# Shaping a minibinder against Staphylococcus TsaE

An exposed phenylalanine marks one loop of TsaE, a tRNA threonylcarbamoyladenosine biosynthesis protein from Staphylococcus. Beside it runs a strand, with hydrophobic and charged residues on either side. A 71-residue minibinder faces this site with its first and third helices. All structures and outcomes here are computed, with effects on binding inferred from models of the complex rather than measured.

Target sequence: MIRINNLHEMDTFAAKLVSTLVTGDLILLNGDLGAGKTTLAQFIGKHLGVKRHINSPTFNIIKSYQGSKLKMHHMDCYRLEGMEEDLGFDEYFDDDGISIVEWSQFIQDLLPEEHLTIDIHIINEQERELSLNAQGKHYEAIKEAIENEYFID

Starting binder: NLPPLTPEQRERLKEIRYGLMADAAEVFRDDPAAFQAMARRIAEVRSFREYMRLQREFNVEAERVFREAAQ

A model of the two together, with the target as the first chain:
């Protein structure tokens, strides 16, 4: 578990994460309403070099942004509960850039099997704890690289 | 030929098309011809897969307009 004491530390975490990302990477953000999923996505976009304002894509399902380093596809699947059809997510997951998915449980059957999941746990108004869960060797290497920054004193 | 959309799917499709229309009005606020061209394409969307493809194309245009305005 990685402890985040404030927004500055969340920003620092996003910077470290972005340094490990390459095109094609898939990041799933889990957490309760108000946990900071969209805030973390905004920090990730910032460190990818995105200059446009990053807004929640809840009503659009997806918004894409060009960063100086990588493209970012920001997805929110909350409104897709009960959808069982192919919605074309494969075209985004296979596209250049990285994908950030909020509320991915509503498209679980459509997700690539390999991904990194970040669970955001609310401790109090200012503090969070992050759990990293890797699926696949590439994402296991990302998880290890990040955790070495936090757990080696 | 795909099966017809359910009433719930039609309502969700209307909502996301409206969202994209609003975004297009913002991005193309200084280019009425570009807005009208995009608006016609949005009105022709009949499936979520078509919406996702159009959203991708719109994002390319939004990035171009943003970069030109920032210069």
């Amino acid at each position: 578990m990685i402890r985040i004491n404030n927004l500055h530390e969340m920003d620092t975490f996003a910077a470290k994460l972005v340094s490990t990302l390459v095109t094609g990477d898939l990041i799933l953000l889990n957490g309760d309403l108000g946990a900071g999923k969209t805030t973390l996505a905004q920090f990730i976009g910032k460190h990818l070099g995105v200059k446009r304002h990053i807004n929640s894509p809840t009503f659009n399902i997806i918004k894409s942004y060009q960063g100086s380093k990588l493209k970012m596809h920001h997805m929110d699947c909350y409104r897709l509960e009960g959808m069982e059809e192919d919605l074309g997510f494969d075209e985004y997951f296979d596209d250049d850039g990285i994908s950030i998915v909020e509320w991915s449980q509503f498209i679980q059957d459509l997700l690539p099997e390999e991904h990194l999941t970040i669970d955001i746990h609310i401790i109090n108004e200012q503090e969070r704890e992050l759990s990293l869960n890797a699926q696949g060797k590439h994402y296991e290497a990302i998880k290890e690289a990040i955790e070495n920054e936090y757990f080696i004193d | 030929n795909l099966p017809p959309l359910t009433p719930e799917q039609r309502e969700r499709l209307k909502e996301i098309r409206y969202g994209l229309m609003a975004d297009a009005a913002e991005v193309f606020r200084d280019d009425p011809a570009a807005f009208q061209a995009m608006a016609r394409r949005i009105a022709e969307v009949r499936s979520f897969r078509e919406y996702m493809r159009l959203q991708r194309e719109f994002n390319v245009e939004a990035e171009r307009v943003f970069r030109e305005a920032a210069q």

Each candidate is compared with the parent sequence, the best design so far. Mutations always refer to the binder.

## 1. Positions 53 and 63

What do R to Q at position 53 and E to H at position 63, both in helix 3, do? They are predicted to weaken binding greatly. In the parent sequence, R53 pairs with target E91 and E63 with target R52. Neither replacement is reliably charged, and the candidate cannot be placed with confidence. Lost salt bridges are a plausible cause, though the mutations cannot be separated.

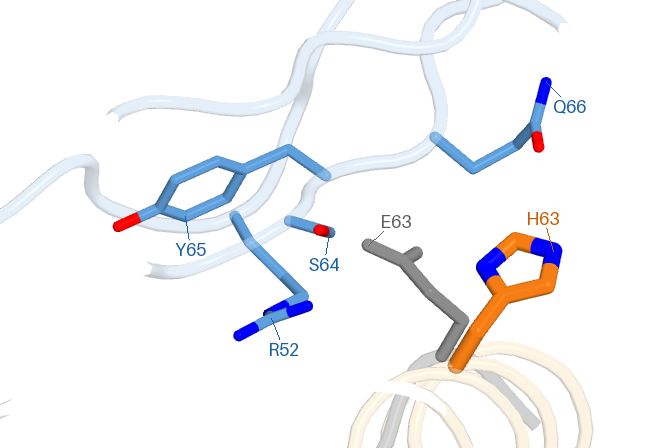
E to H at position 63, overlaid on the parent pose near target R52, Y65 and Q66, with the old side chain gray, the new one orange and target residues blue. Throughout, dashed lines are the polar contacts of just the one model drawn; the discussion ignores those that don't recur across predictions.

## 2. Position 66

How does F to D at position 66, late in helix 3, fare? The candidate is predicted to bind much more tightly and becomes the parent sequence. Phenylalanine rests against target K51 and R52. Aspartate forms a salt bridge with R52, which binder E63 gives up, and a hydrogen bond to the backbone of target Q66. An acid probably suits this basic, polar patch better than a ring.

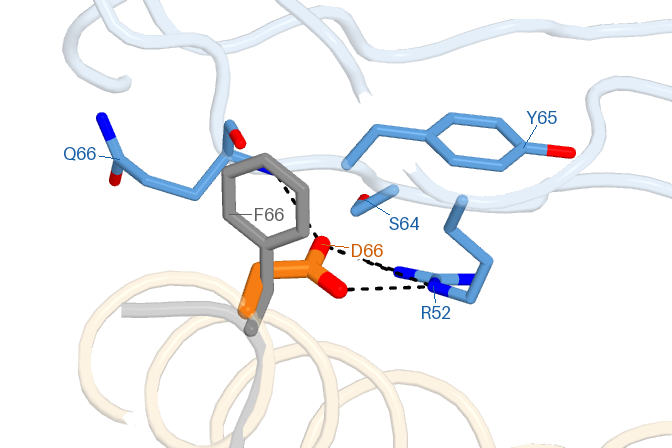
F to D at position 66 near target R52 and Q66, with the old binder overlaid on the new pose.

## 3. Positions 56 and 66

What follows from R to Q at position 56 and D to I at position 66? This helix 3 pair is computed to be highly unfavorable. Glutamine lacks the charge that pairs R56 with target D95, and isoleucine cannot pair with target R52. Either loss could explain why no dependable pose emerges.

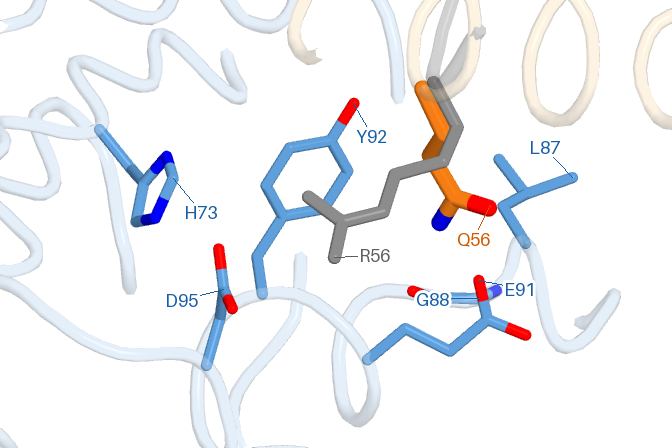
R to Q at position 56, overlaid on the parent pose near target E91, Y92 and D95.

## 4. Positions 59 and 66

Consider N to E at position 59 with D to E at position 66: what happens? Binding is predicted to weaken sharply, leaving the pose uncertain. From helix 3, N59 hydrogen-bonds to target Y92 and the backbone of I62 and S64. Glutamate is longer and lacks the amide donor, while at position 66 it keeps the charge but alters the reach. Either mismatch may matter.

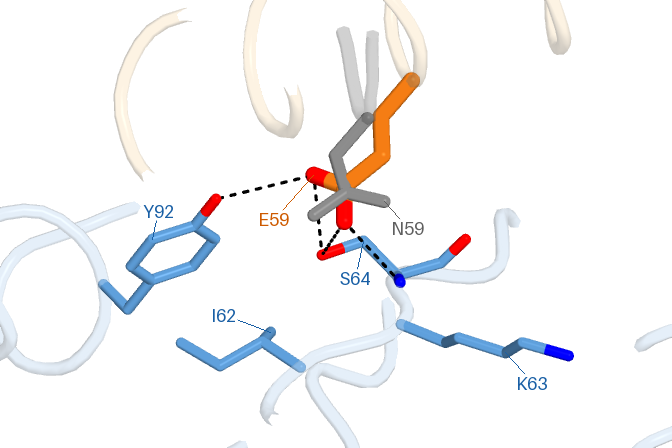
N to E at position 59, beside target I62, K63, S64 and Y92.

## 5. Positions 23 and 55

What comes of D to E at position 23, in helix 1, and Q to Y at position 55, in helix 3? The candidate is predicted to bind more weakly. E23 gains a salt bridge with target K63, but Y55 trades glutamine's hydrogen bonds to the backbone of target N60 and I62 for one to S64. The binder shifts, and its I16 leaves target F59. The ring may be too bulky here, although it is not tested alone.

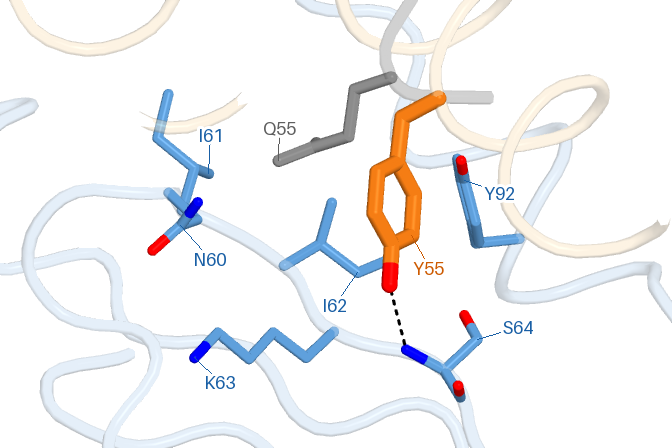
Q to Y at position 55, along target N60 through S64.

## 6. Positions 49 and 66

How does helix 3 respond to R to K at position 49 and D to L at position 66? The combination is predicted to be very harmful, and it yields no reliable pose. R49 only grazes target E85 and D86, and lysine preserves its charge. Leucine forfeits the salt bridge to target R52 and the hydrogen bond to target Q66, making it the likelier cause.

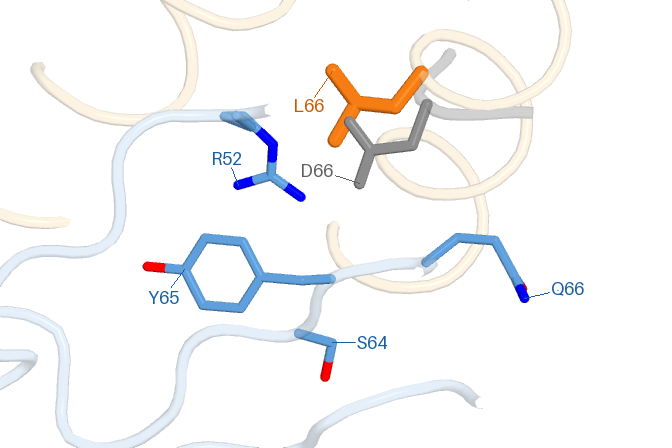
D to L at position 66, overlaid on the parent pose near target R52 and Q66.

## 7. Position 51

What is the effect of Y to A at position 51, in helix 3? It is predicted to be harmless, without improving on the parent sequence. Tyrosine lies against target N60 and hydrogen-bonds to its backbone, whereas alanine makes no lasting contact. Binder Q55 switches from the backbone of N60 to its side chain, which may partly compensate.

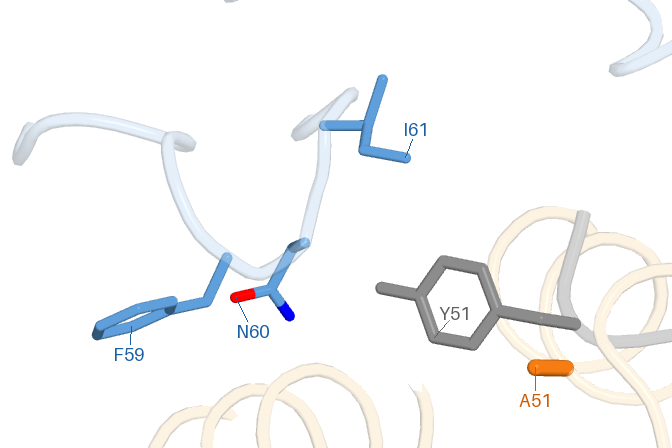
Y to A at position 51, near target F59, N60 and I61.

## 8. Positions 16 and 23

Where do I to V at position 16 and D to N at position 23, both in helix 1, lead? They are predicted to strengthen binding, and both pass into the parent sequence. Valine keeps isoleucine's contacts with target F59 and I61. Asparagine only brushes target K63, where aspartate packs, and binder M52 regains contact with target F89. These small differences do not clearly explain the gain.

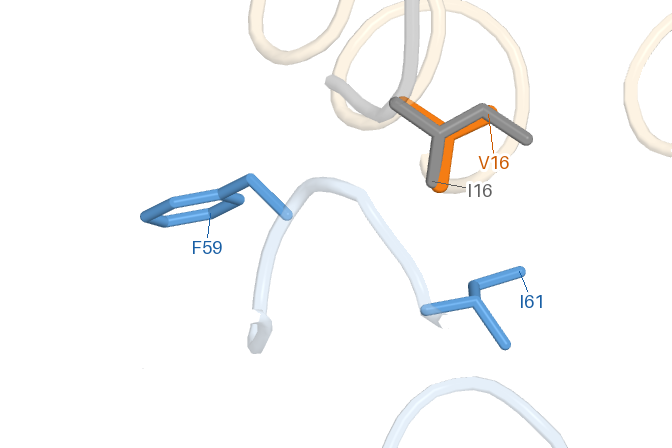
I to V at position 16, beside target F59 and I61.

## 9. Position 56

What does R to E at position 56 do in helix 3? It is predicted to weaken binding severely. Both side chains lie against target Y92, but arginine forms a salt bridge with target E91, while glutamate brings a like charge close to it. With only one mutation involved, attraction turning into repulsion is the natural inference.

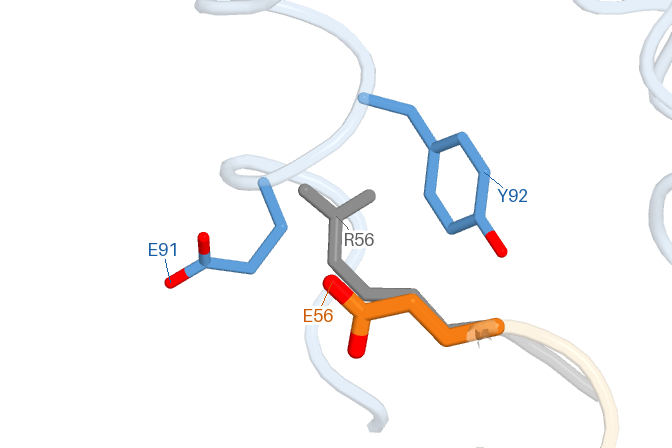
R to E at position 56, beside target E91 and Y92.

## 10. Positions 26 and 56

How do E to V at position 26, in helix 1, and R to Y at position 56 perform? The candidate is predicted to bind far more weakly, with no trustworthy pose. E26 scarcely reaches target H53 and N55, so it has little contact to lose. Tyrosine cannot replace the positive charge that R56 offers target E91, which is probably the larger cost.

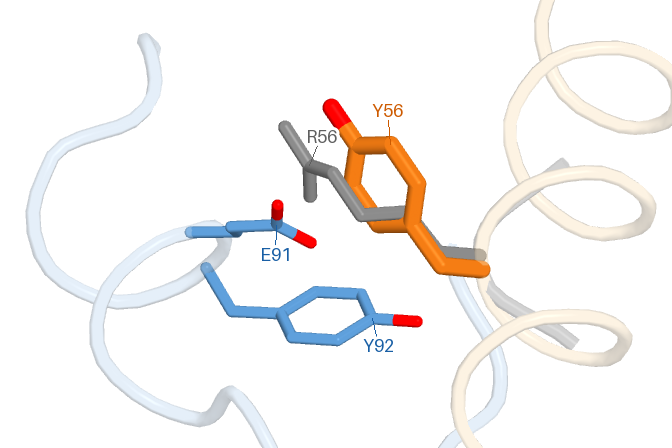
R to Y at position 56, near target E91 and Y92.

## 11. Position 63

Does E to F at position 63 alter the picture? Predicted binding is essentially unchanged, and the parent sequence stays. Glutamate now pairs with target K71 but also sits near the acidic D95. Phenylalanine gives up both interactions and spreads over target S64, Y65, Q66 and K71. The gains and losses appear to cancel.

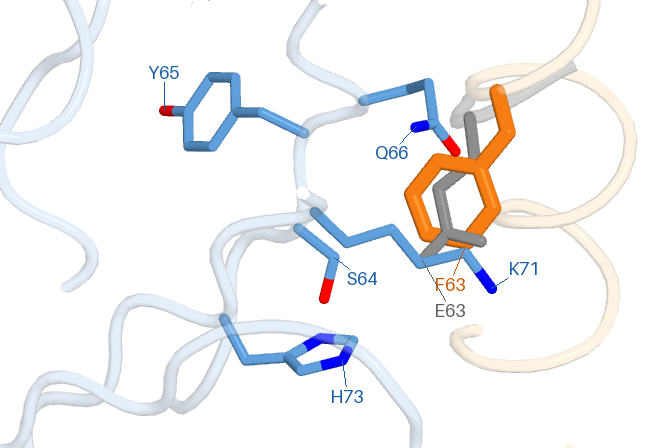
E to F at position 63, near target S64, Y65, Q66 and K71.

## 12. Positions 2 and 15

What results from L to F at position 2, in the opening loop, and E to K at position 15, in helix 1? The pair is computed to be unfavorable. Position 2 merely loses a faint contact with target E85. K15 still lies against target F59, but replaces a salt bridge to target R79 with a like charge, the more probable source of the decline.

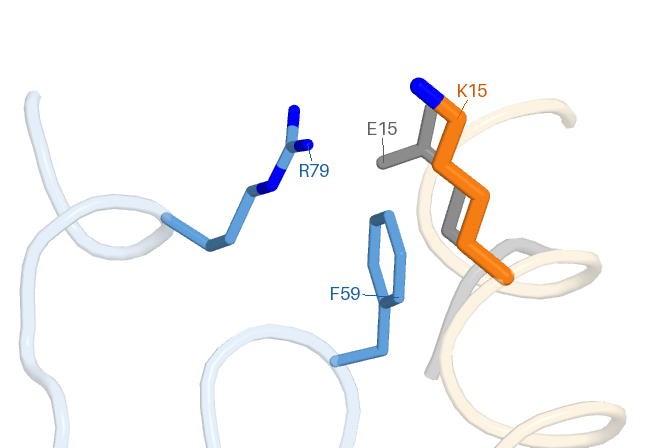
E to K at position 15, beside target F59 and R79.

## 13. Positions 49 and 56

What about R to Y at position 49 with R to I at position 56? These mutations are predicted to be harmful. Y49 loses arginine's glancing contact with target E85, D86 and L87. I56 packs against target E91 and Y92 but cannot form a salt bridge. As with the other replacements for R56, the missing positive charge is a reasonable explanation.

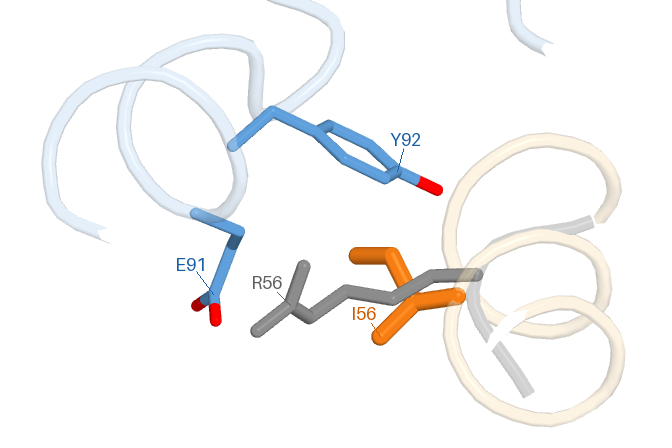
R to I at position 56, beside target E91 and Y92.

## 14. Positions 2 and 23

What changes with L to Q at position 2 and N to E at position 23? The candidate is predicted to bind about as tightly as the parent sequence, which is retained. Q2 has no persistent target contact. E23 turns slight contacts into a salt bridge with target R52 and a hydrogen bond to target N60. Burying a charge has a cost, which may offset these additions.

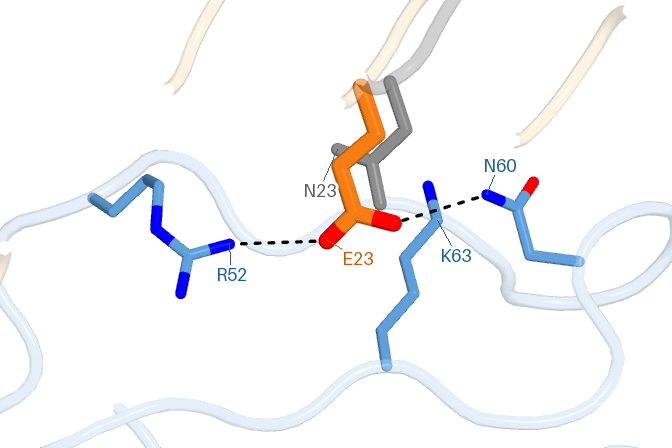
N to E at position 23, near target R52, N60 and K63.

## 15. Position 16

How does V to A at position 16 compare? It is computed to be roughly neutral and is not kept. Valine packs against target F59 and I61, while alanine only skims F59, and binder E15 loses its salt bridge to target R79. The contacts do not explain why this costs so little.

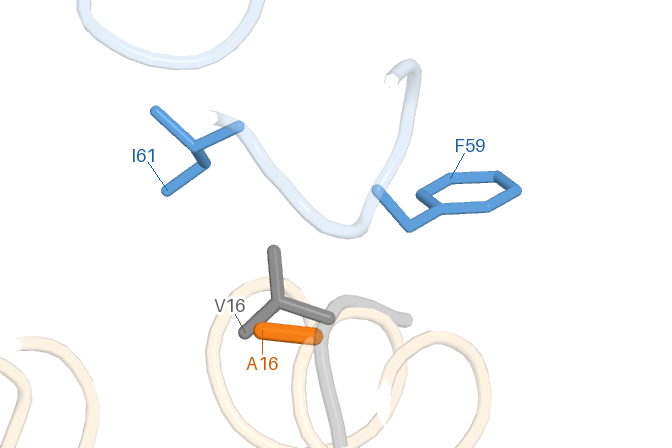
V to A at position 16, near target F59 and I61.

## 16. Positions 20 and 55

What do L to I at position 20, in helix 1, and Q to N at position 55, in helix 3, bring? They are predicted to strengthen binding greatly, giving a new parent sequence. Position 20 hardly meets target N60 with either residue. N55 keeps the hydrogen bonds to the backbone of target N60 and I62 with a shorter side chain. Binder Y18, E26 and F48 gain contacts with target F59, R52 and L87, respectively. The helices may seat more closely, but neither mutation can be credited alone.

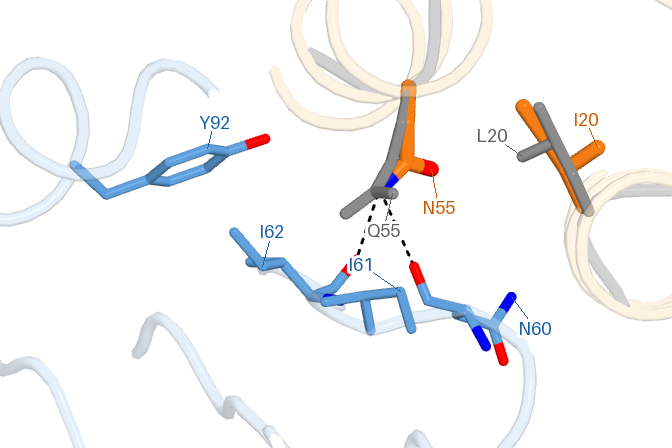
Q to N at position 55 and L to I at position 20, near target N60, I61, I62 and Y92.

## 17. Positions 12 and 15

What happens with R to K at position 12 and E to D at position 15, both in helix 1? The pair is predicted to be harmless but offers no gain, so it is set aside. K12 loses arginine's contact with target M83. D15 still touches target F59 and pairs with R79, suggesting that either acid can serve.

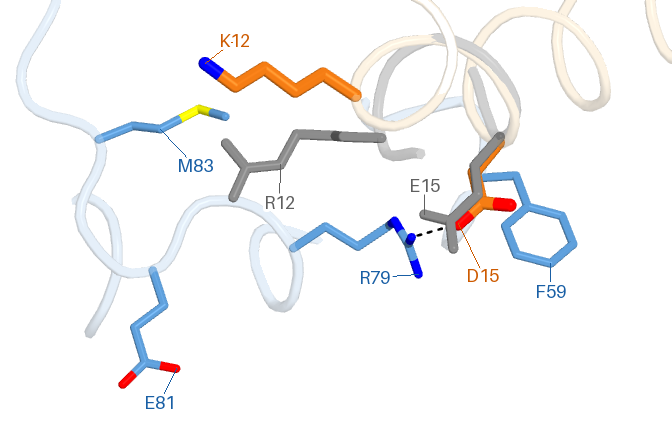
E to D at position 15 and R to K at position 12, near target F59, R79, E81 and M83.

## What the predictions favor

Candidate 16 is the best overall and is predicted to bind much more tightly than the starting design. It carries V16, I20, N23, N55 and D66.

Final binder: NLPPLTPEQRERLKEVRYGIMANAAEVFRDDPAAFQAMARRIAEVRSFREYMRLNREFNVEAERVDREAAQ

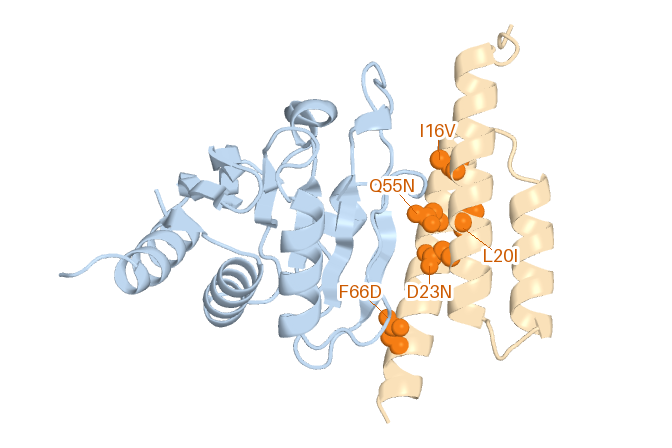
The final complex, with the target pale blue, the binder pale orange and side chains that differ from the start as orange spheres.

The predictions favor matched charges along helix 3: arginine at position 56 for target E91 and D95, and aspartate at position 66 for target R52. Every candidate replacing either is predicted to bind more weakly, though most carry a second mutation. In helix 1, an acid at position 15 appears to suit target R79.

In the middle of the site, the favored design uses the compact amides N55 and N59 to hydrogen-bond to the target backbone at N60, I62 and S64. Binder F48 and M52, never varied, cover the hydrophobic patch around target I61 and L87. Positions 16, 23, 51 and 63 appear more forgiving.

The clearest thing to avoid is an acid at position 56. Paired mutations also caution against lysine at position 15, a bulky ring at position 55, glutamate at position 59 and hydrophobic side chains at position 66.